The starting design is a helical minibinder of 63 residues, and modelling finds no settled way for it to sit on its target, a response regulatory domain-containing protein from bacteria of the candidate phyla. Every structure and binding effect described here is computed, not measured.

Starting design: MTDEEFVERFPTEEEKIEARVLVRMIRRHPVTFAEAEYTFLKLFPDSPFDSGTLREIYDFVRR

Target: MRATPLAGVRILLVDDDELVRDSLQEFFVECGAVVVAAASARAGLKAFTQAPPDVLVSDLRMPPGEDGFWLIAAVRALRPEQGGEVPAVAVTGDVIAASQAMAAGFHAVHGKPPRLPDLAALVARLAGVA

Backbone model:
């Protein structure tokens, strides 16, 4: 395994669980990534429009409020030059939500609990650095 | 002993990364050992760290 498999990859991470979000952010940074983290779908969209990432990683369930489906729909409505075609990974443990995520515009689904080395490898492939 | 000196004692890069993630989780959050262990094992289900190692890391940070 390379020490920095995500060197320079810009990730927008959206997850409402503070402990999980901070741990994921730290792991991606240890892998060389540049990470922006958001605690809600709305904060995620705001961050996205300010600086579109190379890869979006989003949890699907973020109650209360808008969820990952809302977020990906909003992102896919953007033009390509605004990041509308960004590679996106959904994180979920719900099998039904997983099938819906692909239809909603996510490129891949990663299960819960996330296996962080596997998630990093997936992000690297989607970013085109693997 | 600094956090980096502590982490460097783990033999593989994978273990160093895992230890670094856990150290920072504990430093940034008011978690009990049980909460830290639960969350860590969710994120690293194949970790070679047993509960004794996780306790050692926790105790290092919370000294």
């Amino acid at each position: 395994m390379r020490a920095t498999p995500l060197a320079g990859v810009r990730i927008l991470l959206v997850d409402d669980d503070e402990l999980v979000r901070d741990s994921l952010q730290e792991f991606f940074v240890e892998c060389g990534a540049v990470v922006v983290a958001a605690a809600s779908a709305r904060a995620g969209l705001k961050a996205f429009t300010q600086a579109p990432p190379d890869v979006l990683v989003s949890d699907l369930r973020m109650p209360p409020g808008e969820d990952g489906f809302w977020l990906i729909a909003a992102v896919r409505a953007l033009r390509p030059e605004q990041g509308g075609e960004v590679p996106a990974v959904a994180v979920t443990g719900d099998v039904i939500a997983a099938s819906q995520a692909m239809a909603a515009g996510f490129h891949a689904v990663h299960g819960k609990p996330p296996r962080l080395p596997d998630l990093a490898a997936l992000v690297a492939r989607l970013a085109g650095v693997a | 002993m600094t956090d980096e000196e502590f982490v460097e004692r783990f033999p593989t890069e994978e273990e160093k990364i895992e230890a670094r993630v856990l150290v920072r989780m504990i430093r940034r959050h008011p978690v009990t050992f049980a909460e830290a262990e639960y969350t860590f094992l969710k994120l690293f289900p194949d970790s070679p760290f047993d509960s004794g190692t996780l306790r050692e890391i926790y105790d290092f940070v919370r000294r």

Each trial makes one or more substitutions in the parent, the best binder so far, and is judged against it.

## Trial 1: position 39

Q: Binder Thr39 lies in helix 3, with no dependable contacts to assign. What's the likely effect of p.Thr39Phe?

A: Likely a large gain in binding. The binder now takes a defined pose, with Phe39 against target Leu19, Val20 and Pro113. An aromatic ring probably covers this hydrophobic patch as small, polar threonine cannot. This variant becomes the parent.

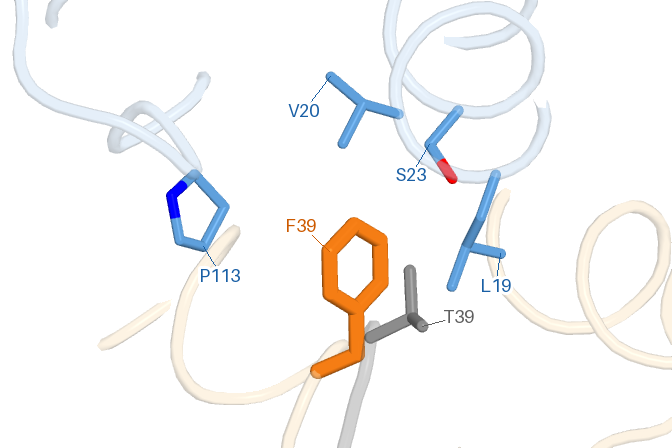
p.Thr39Phe beside target Leu19, Val20, Ser23 and Pro113, with the old side chain gray, the new one orange and target residues blue. Throughout, dashed lines are the polar contacts of just the one model drawn; the discussion ignores those that don't recur across predictions.

## Trial 2: position 42

Q: Binder Lys42, in helix 3, rests on target Pro113. What does p.Lys42Ala do to the predicted strength of the complex?

A: Nothing notable, so the parent stays. Alanine still reaches Pro113, suggesting that lysine's length and charge are unnecessary. Elsewhere, binder Glu14 picks up target Met1 and binder Leu43 picks up target Pro114, while binder Phe39 leaves Pro113.

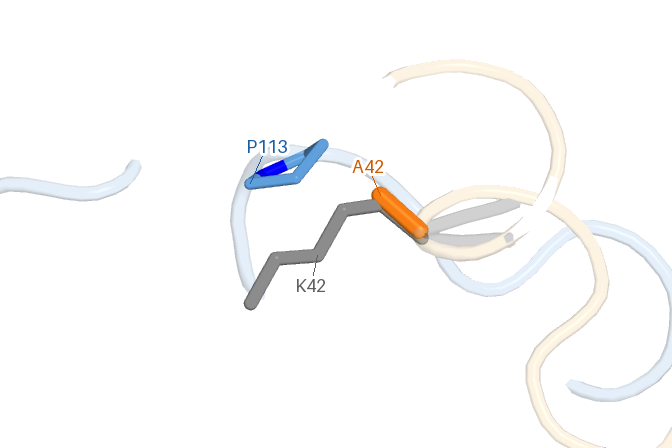
p.Lys42Ala beside target Pro113.

## Trial 3: positions 21, 29 and 42

Q: Binder Val21, in helix 2, touches target Ser23, Glu26 and Phe27. The binder's loop residue His29 lies against target Glu18, Leu19 and Asp22, hydrogen-bonding to the last, and its Lys42 meets target Pro113. Up, down or flat: how does p.Val21His/p.His29Thr/p.Lys42His affect predicted binding?

A: Sharply down, with no reliable pose, and the variant is dropped. Histidine may crowd valine's spot, and threonine may fall short of Asp22, but the effects cannot be separated.

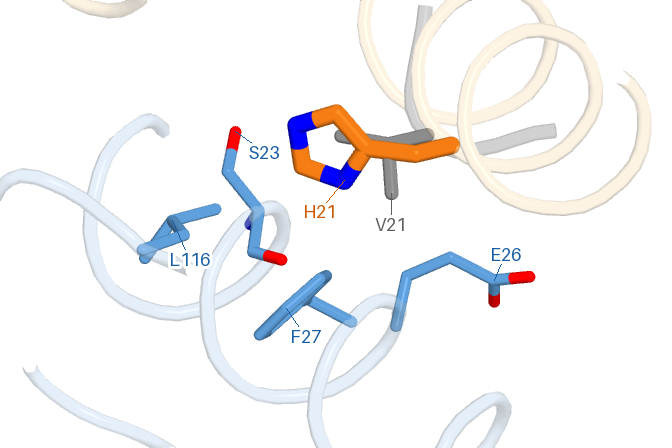
p.Val21His, overlaid on the parent's pose, near target Ser23, Glu26, Phe27 and Leu116.

## Trial 4: position 28

Q: Binder Arg28, in helix 2, forms a salt bridge with target Asp22. What's the likely effect of p.Arg28Asn?

A: Likely no real change in binding, and the parent is kept. The shorter, neutral asparagine only grazes Asp22. The bridge apparently adds little, as often happens when water competes for both charges.

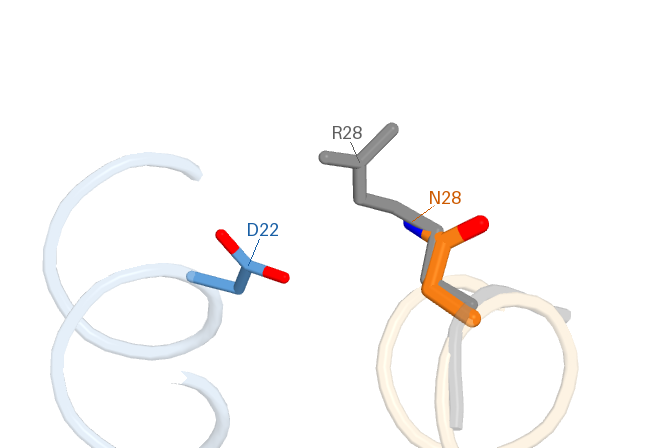
p.Arg28Asn beside target Asp22.

## Trial 5: positions 29, 48 and 54

Q: Binder His29 contacts target Glu18, Leu19 and Asp22, while binder Pro48, in a loop, and Leu54, in helix 4, have no lasting contact. What does p.His29Phe/p.Pro48Glu/p.Leu54Ile do to the modelled strength of the complex?

A: Weakens it greatly, leaving no settled pose, so the parent stays. Phenylalanine cannot supply histidine's hydrogen bond to Asp22, which is one possible cause. The other substitutions could also disturb the binder's own fold.

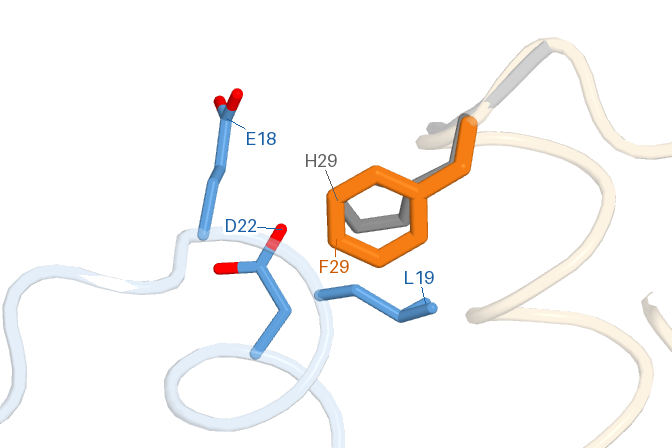
p.His29Phe, overlaid on the parent's pose, near target Glu18, Leu19 and Asp22.

## Trial 6: positions 13, 28 and 42

Q: Binder Glu13, in helix 2, makes no regular contact, Arg28 pairs with target Asp22, and Lys42 touches target Pro113. Does p.Glu13Lys/p.Arg28Trp/p.Lys42Leu send predicted binding up, down or leave it flat?

A: Far down. The pose becomes uncertain and the variant is discarded. Since asparagine is tolerated at binder position 28, the lost bridge alone is an unlikely cause. Tryptophan's bulk, the charge reversal or the branched leucine could each be responsible.

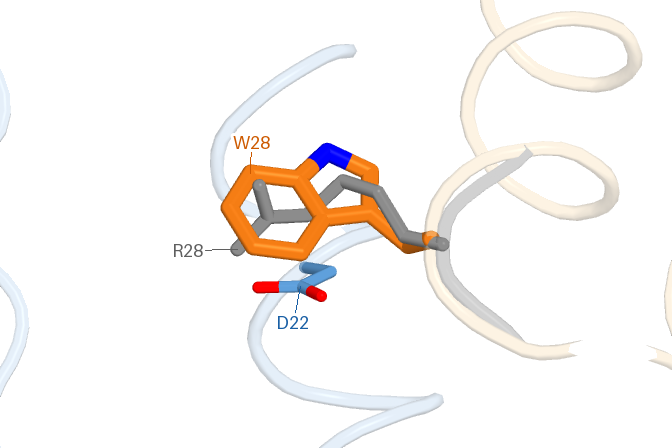
p.Arg28Trp, overlaid on the parent's pose, near target Asp22.

## Trial 7: positions 13, 17 and 42

Q: In binder helix 2, Glu13 stays clear of the target while Ile17 lies on target Phe27 and Glu30. Binder Lys42 meets target Pro113. What's the likely effect of p.Glu13Asn/p.Ile17Arg/p.Lys42Arg?

A: Likely about the same binding, so nothing is carried forward. Asn13 touches target Ala3, and Arg42 keeps Pro113. Arg17 retains isoleucine's partners, adds target Cys31, and hydrogen-bonds to the backbone of target Arg2 and Ala3. The cost of immobilizing a flexible side chain may offset these additions.

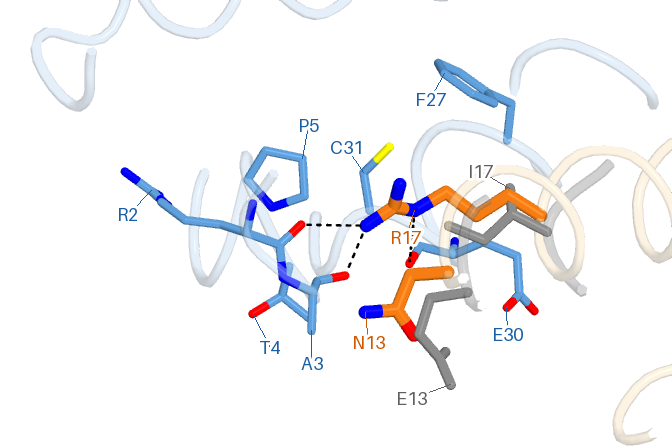
p.Ile17Arg/p.Glu13Asn near target Arg2, Ala3, Phe27, Glu30 and Cys31.

## Trial 8: positions 31 and 43

Q: The binder's loop residue Val31 has no stable contact. Its Leu43, in helix 3, sits against target Leu116, and their backbones share a hydrogen bond. What does p.Val31Leu/p.Leu43Phe do to the predicted strength of the complex?

A: Strengthens it, giving a new parent. Leu31 reaches target Leu19. Phe43 keeps the backbone bond and spreads across target Ser23, Pro113, Pro114 and Leu116, although binder Phe39 loses target Val20. The ring plausibly fills the space between the target's helix and its proline-rich loop, but either substitution could contribute.

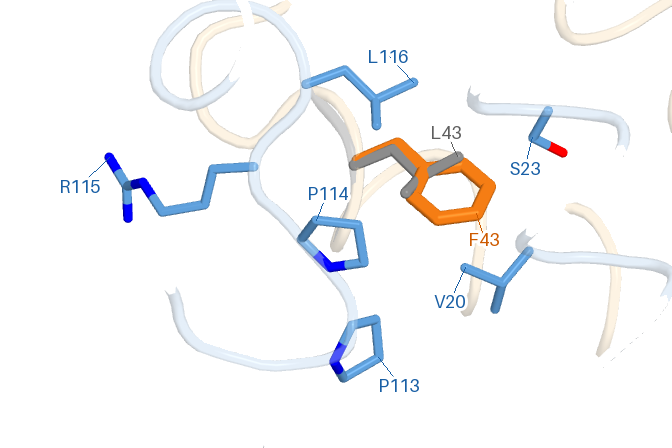
p.Leu43Phe among target Val20, Ser23, Pro113, Pro114 and Leu116.

## Trial 9: position 45

Q: Binder Pro45, in the loop after helix 3, leans on target Arg115. Up, down or flat: how does p.Pro45Trp affect computed binding?

A: Steeply down, and the parent stays. The pose shifts and Trp45 lands on target Leu116. Binder Glu14 gains a salt bridge to target Arg115 and contact with Pro117, and binder Arg24 pairs with target Glu30. However, binder Leu31, Lys42 and Phe43 lose target Leu19, Pro113 and Ser23, respectively. Compact, rigid proline probably holds the loop in a shape that fits better.

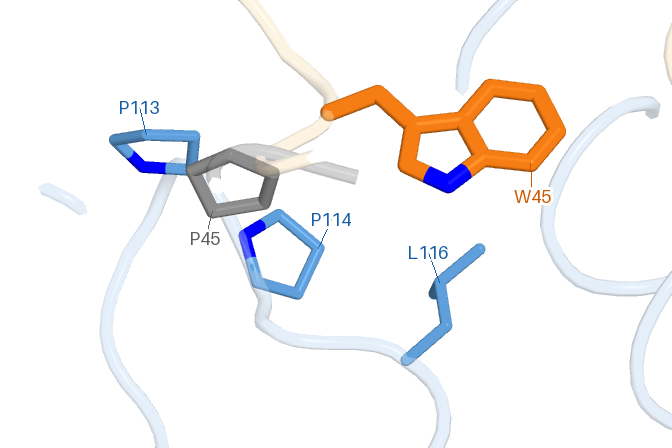
p.Pro45Trp, with the old binder overlaid on the variant's pose, near target Pro113, Pro114 and Leu116.

## Trial 10: positions 42 and 43

Q: Binder Lys42 touches target Pro113, and binder Phe43 spans target Ser23, Pro113, Pro114 and Leu116. What's the likely effect of p.Lys42Arg/p.Phe43Val?

A: Likely a large loss in binding, so the pair is dropped. Arg42 holds Pro113, but Val43 keeps only Leu116 and the backbone bond to it. Binder Met25 and Phe39 now reach target Ser23, and Phe39 regains target Val20, without making up the difference. Arg42 appears in the neutral trial 7, so the undersized valine is the likelier cause.

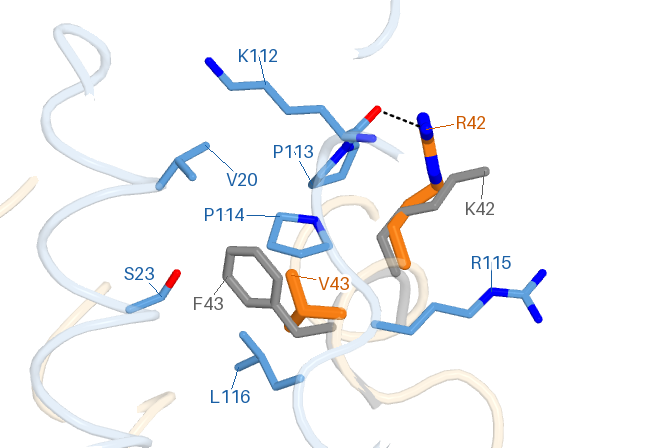
p.Phe43Val/p.Lys42Arg near target Ser23, Pro113, Pro114 and Leu116.

## Trial 11: position 24

Q: Binder Arg24, in helix 2, lies against target Glu26 and forms a salt bridge with it. What does p.Arg24Lys do to the expected strength of the complex?

A: Very little, and the parent is retained. Lysine preserves both the packing and the bridge, so either long, positive side chain seems to serve.

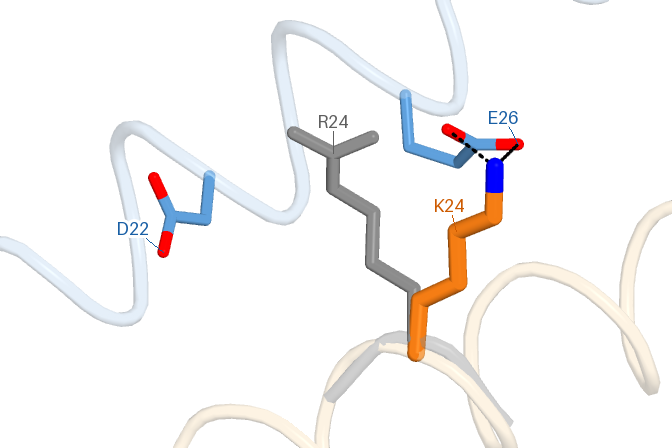
p.Arg24Lys beside target Asp22 and Glu26.

## Trial 12: positions 42 and 43

Q: Binder Lys42 and Phe43 both touch target Pro113, with Phe43 also covering target Ser23, Pro114 and Leu116. With p.Lys42Gln/p.Phe43Asp, is predicted binding up, down or flat?

A: Down by a wide margin, with no dependable pose, so the parent stands. Aspartate would put a short, charged group against a largely nonpolar surface. That is the probable trouble, though glutamine is not tested alone.

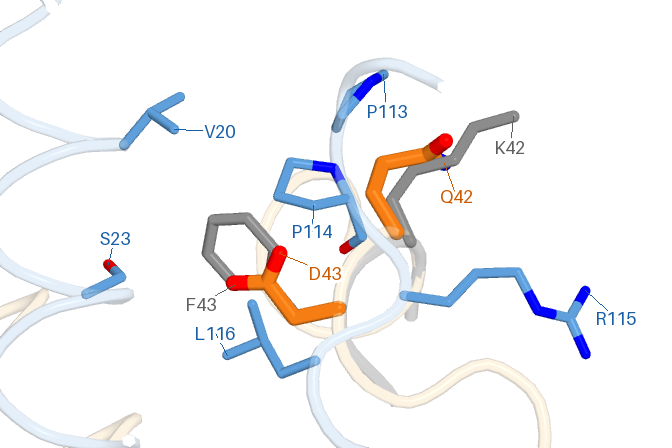
p.Phe43Asp/p.Lys42Gln, overlaid on the parent's pose, near target Ser23, Pro113, Pro114 and Leu116.

## Trial 13: positions 20, 31 and 42

Q: Binder Arg20, in helix 2, packs and pairs its charge with target Glu30. Binder Leu31 touches target Leu19, and binder Lys42 touches target Pro113. What's the likely effect of p.Arg20Lys/p.Leu31Val/p.Lys42Ala?

A: Likely a gain in binding, and all three pass into the new parent. Lys20 keeps the salt bridge, Val31 only brushes Leu19, and Ala42 stays on Pro113, now joined by binder Tyr38. These modest changes do not clearly explain the gain, and Ala42 alone is neutral in an earlier parent. With valine restored at no evident cost, Phe43 looks the likelier source of trial 8's improvement.

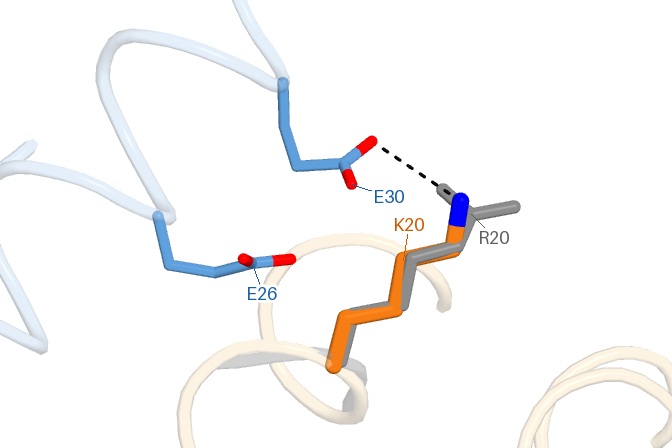
p.Arg20Lys beside target Glu26 and Glu30.

## Trial 14: positions 17 and 31

Q: Binder Ile17 rests on target Phe27 and Glu30, and binder Val31 just skims target Leu19. What does p.Ile17Met/p.Val31Ala do to the predicted strength of the complex?

A: Weakens it severely, so the parent stays. Met17 keeps the same partners, Ala31 has no consistent contact, and binder Val21 loses target Ser23 and Glu26. Helix 2 may be seated less well, but the contacts do not reveal which substitution is responsible.

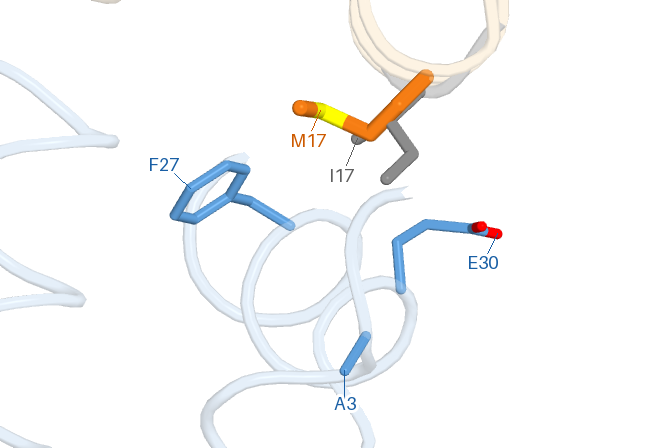
p.Ile17Met near target Ala3, Phe27 and Glu30.

## Trial 15: positions 39, 43 and 44

Q: In this parent, binder Phe39 and Phe43 both touch target Leu19, and Phe43 keeps its other partners. The binder's loop residue Phe44 lies against target Phe27, Leu116 and Pro117. Up, down or flat: how does p.Phe39Thr/p.Phe43Glu/p.Phe44Arg affect modelled binding?

A: Far down. No clear pose remains, and the variant is set aside. Polar and charged groups replace the aromatic cluster, presumably removing much of the hydrophobic contact. The substitution at position 39 also undoes trial 1.

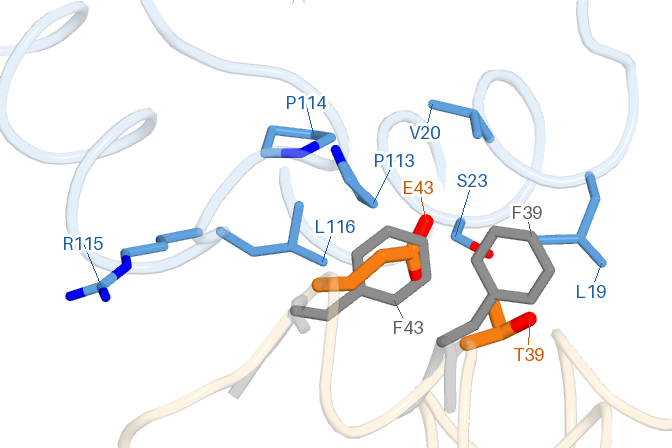
p.Phe43Glu/p.Phe39Thr, overlaid on the parent's pose, near target Leu19, Ser23, Pro113 and Leu116.

## Trial 16: positions 42, 43 and 45

Q: Binder Ala42 meets target Pro113, Phe43 stretches from target Leu19 and Ser23 to Pro113, Pro114 and Leu116, and Pro45 meets target Arg115. What's the likely effect of p.Ala42Phe/p.Phe43Ile/p.Pro45Asp?

A: Likely a heavy loss in binding, without a trustworthy pose, so the parent is kept. Isoleucine lacks the ring's breadth, phenylalanine may crowd Pro113, and aspartate may loosen the loop despite the positive Arg115 nearby. Their shares are unknown.

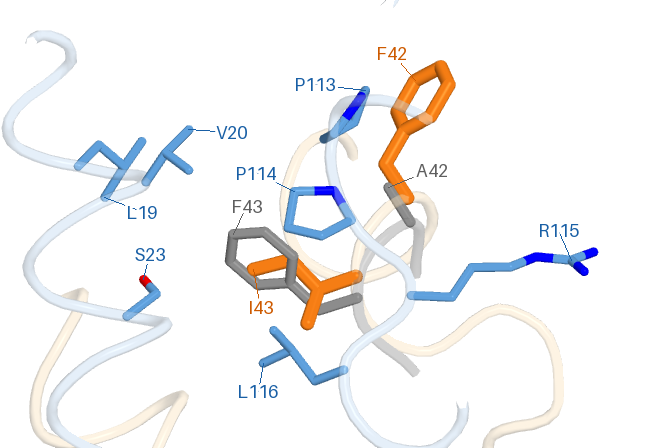
p.Phe43Ile/p.Ala42Phe near target Leu19, Ser23, Pro113, Arg115 and Leu116.

## Trial 17: positions 17, 29 and 43

Q: Binder Ile17 touches target Phe27 and Glu30, His29 hydrogen-bonds to target Asp22, and Phe43 lies between target Leu19 and Leu116. What does p.Ile17Arg/p.His29Met/p.Phe43Ser do to the computed strength of the complex?

A: Weakens it greatly. The binder finds no definite pose, and the parent stays. Arg17 is tolerated in trial 7's combination, so suspicion falls on the lost histidine and on tiny, polar serine replacing the ring.

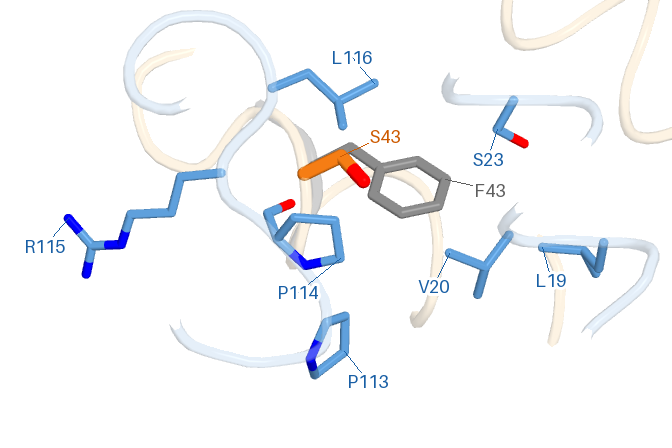
p.Phe43Ser, overlaid on the parent's pose, near target Leu19, Ser23, Pro113 and Leu116.

## Trial 18: positions 21 and 28

Q: Binder Val21 contacts target Ser23, Glu26 and Phe27, and binder Arg28 pairs with target Asp22. Up, down or flat: how does p.Val21Ile/p.Arg28Leu affect predicted binding?

A: Flat, so the parent remains. Ile21 keeps Glu26 and Phe27 but not Ser23, Leu28 scarcely reaches Asp22, and binder Arg24 stops packing against Glu26. The similar branched side chain seems to fit, and the Asp22 bridge again looks dispensable.

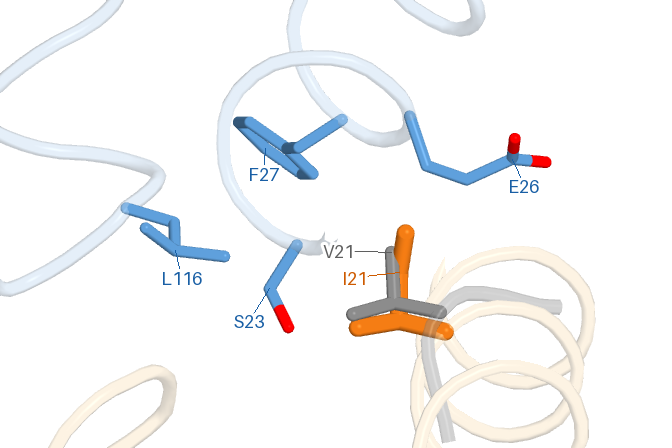
p.Val21Ile among target Ser23, Glu26, Phe27 and Leu116.

## What this target wants

The best design overall comes from trial 13 and carries p.Arg20Lys/p.Thr39Phe/p.Lys42Ala/p.Leu43Phe. It is predicted to bind far better than the start, with a confidently modelled interface.

Final design: MTDEEFVERFPTEEEKIEAKVLVRMIRRHPVTFAEAEYFFLAFFPDSPFDSGTLREIYDFVRR

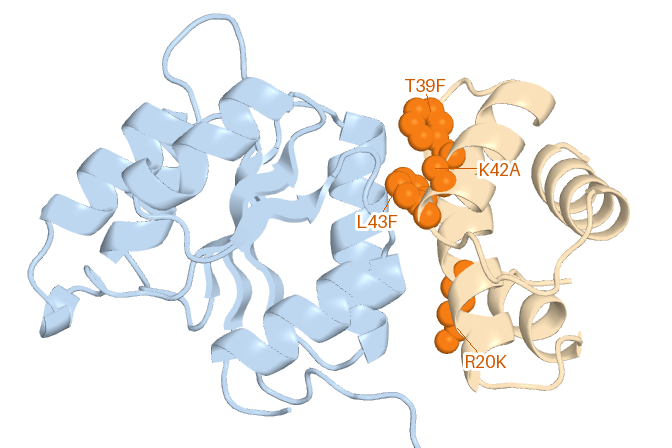
The whole final complex, with the target pale blue, the binder pale orange and side chains that differ from the start as orange spheres.

The predictions favor an aromatic cluster over the target's nonpolar surface. Binder Phe39, on target Leu19, has the clearest support, from a single substitution. Binder Phe43 links target Leu19 and Ser23 to Pro113, Pro114 and Leu116, and its backbone hydrogen-bonds to Leu116. Binder Phe44 covers target Phe27, Leu116 and Pro117, though it is never tested alone. Beside these, binder Tyr38 and Ala42 meet target Pro113, with no need for a long side chain at 42, and binder Pro45 meets target Arg115.

Along binder helix 2, the favored pattern is Ile17 and valine or isoleucine at 21 against target Phe27, Met25 against target Leu19, and positive residues at 20 and 24 facing target Glu30 and Glu26. Binder His29, next to target Asp22, seems worth keeping, since every variant lacking it fares poorly, though always with other substitutions present. The salt bridge from binder Arg28 appears optional.

The predictions argue against threonine at binder position 39, tryptophan at 45, and combinations that put valine, isoleucine, serine or an acid at 43. They also discourage combining methionine at 17 with alanine at 31. Overall, they favor keeping the aromatic cluster seated over simply adding contacts around it.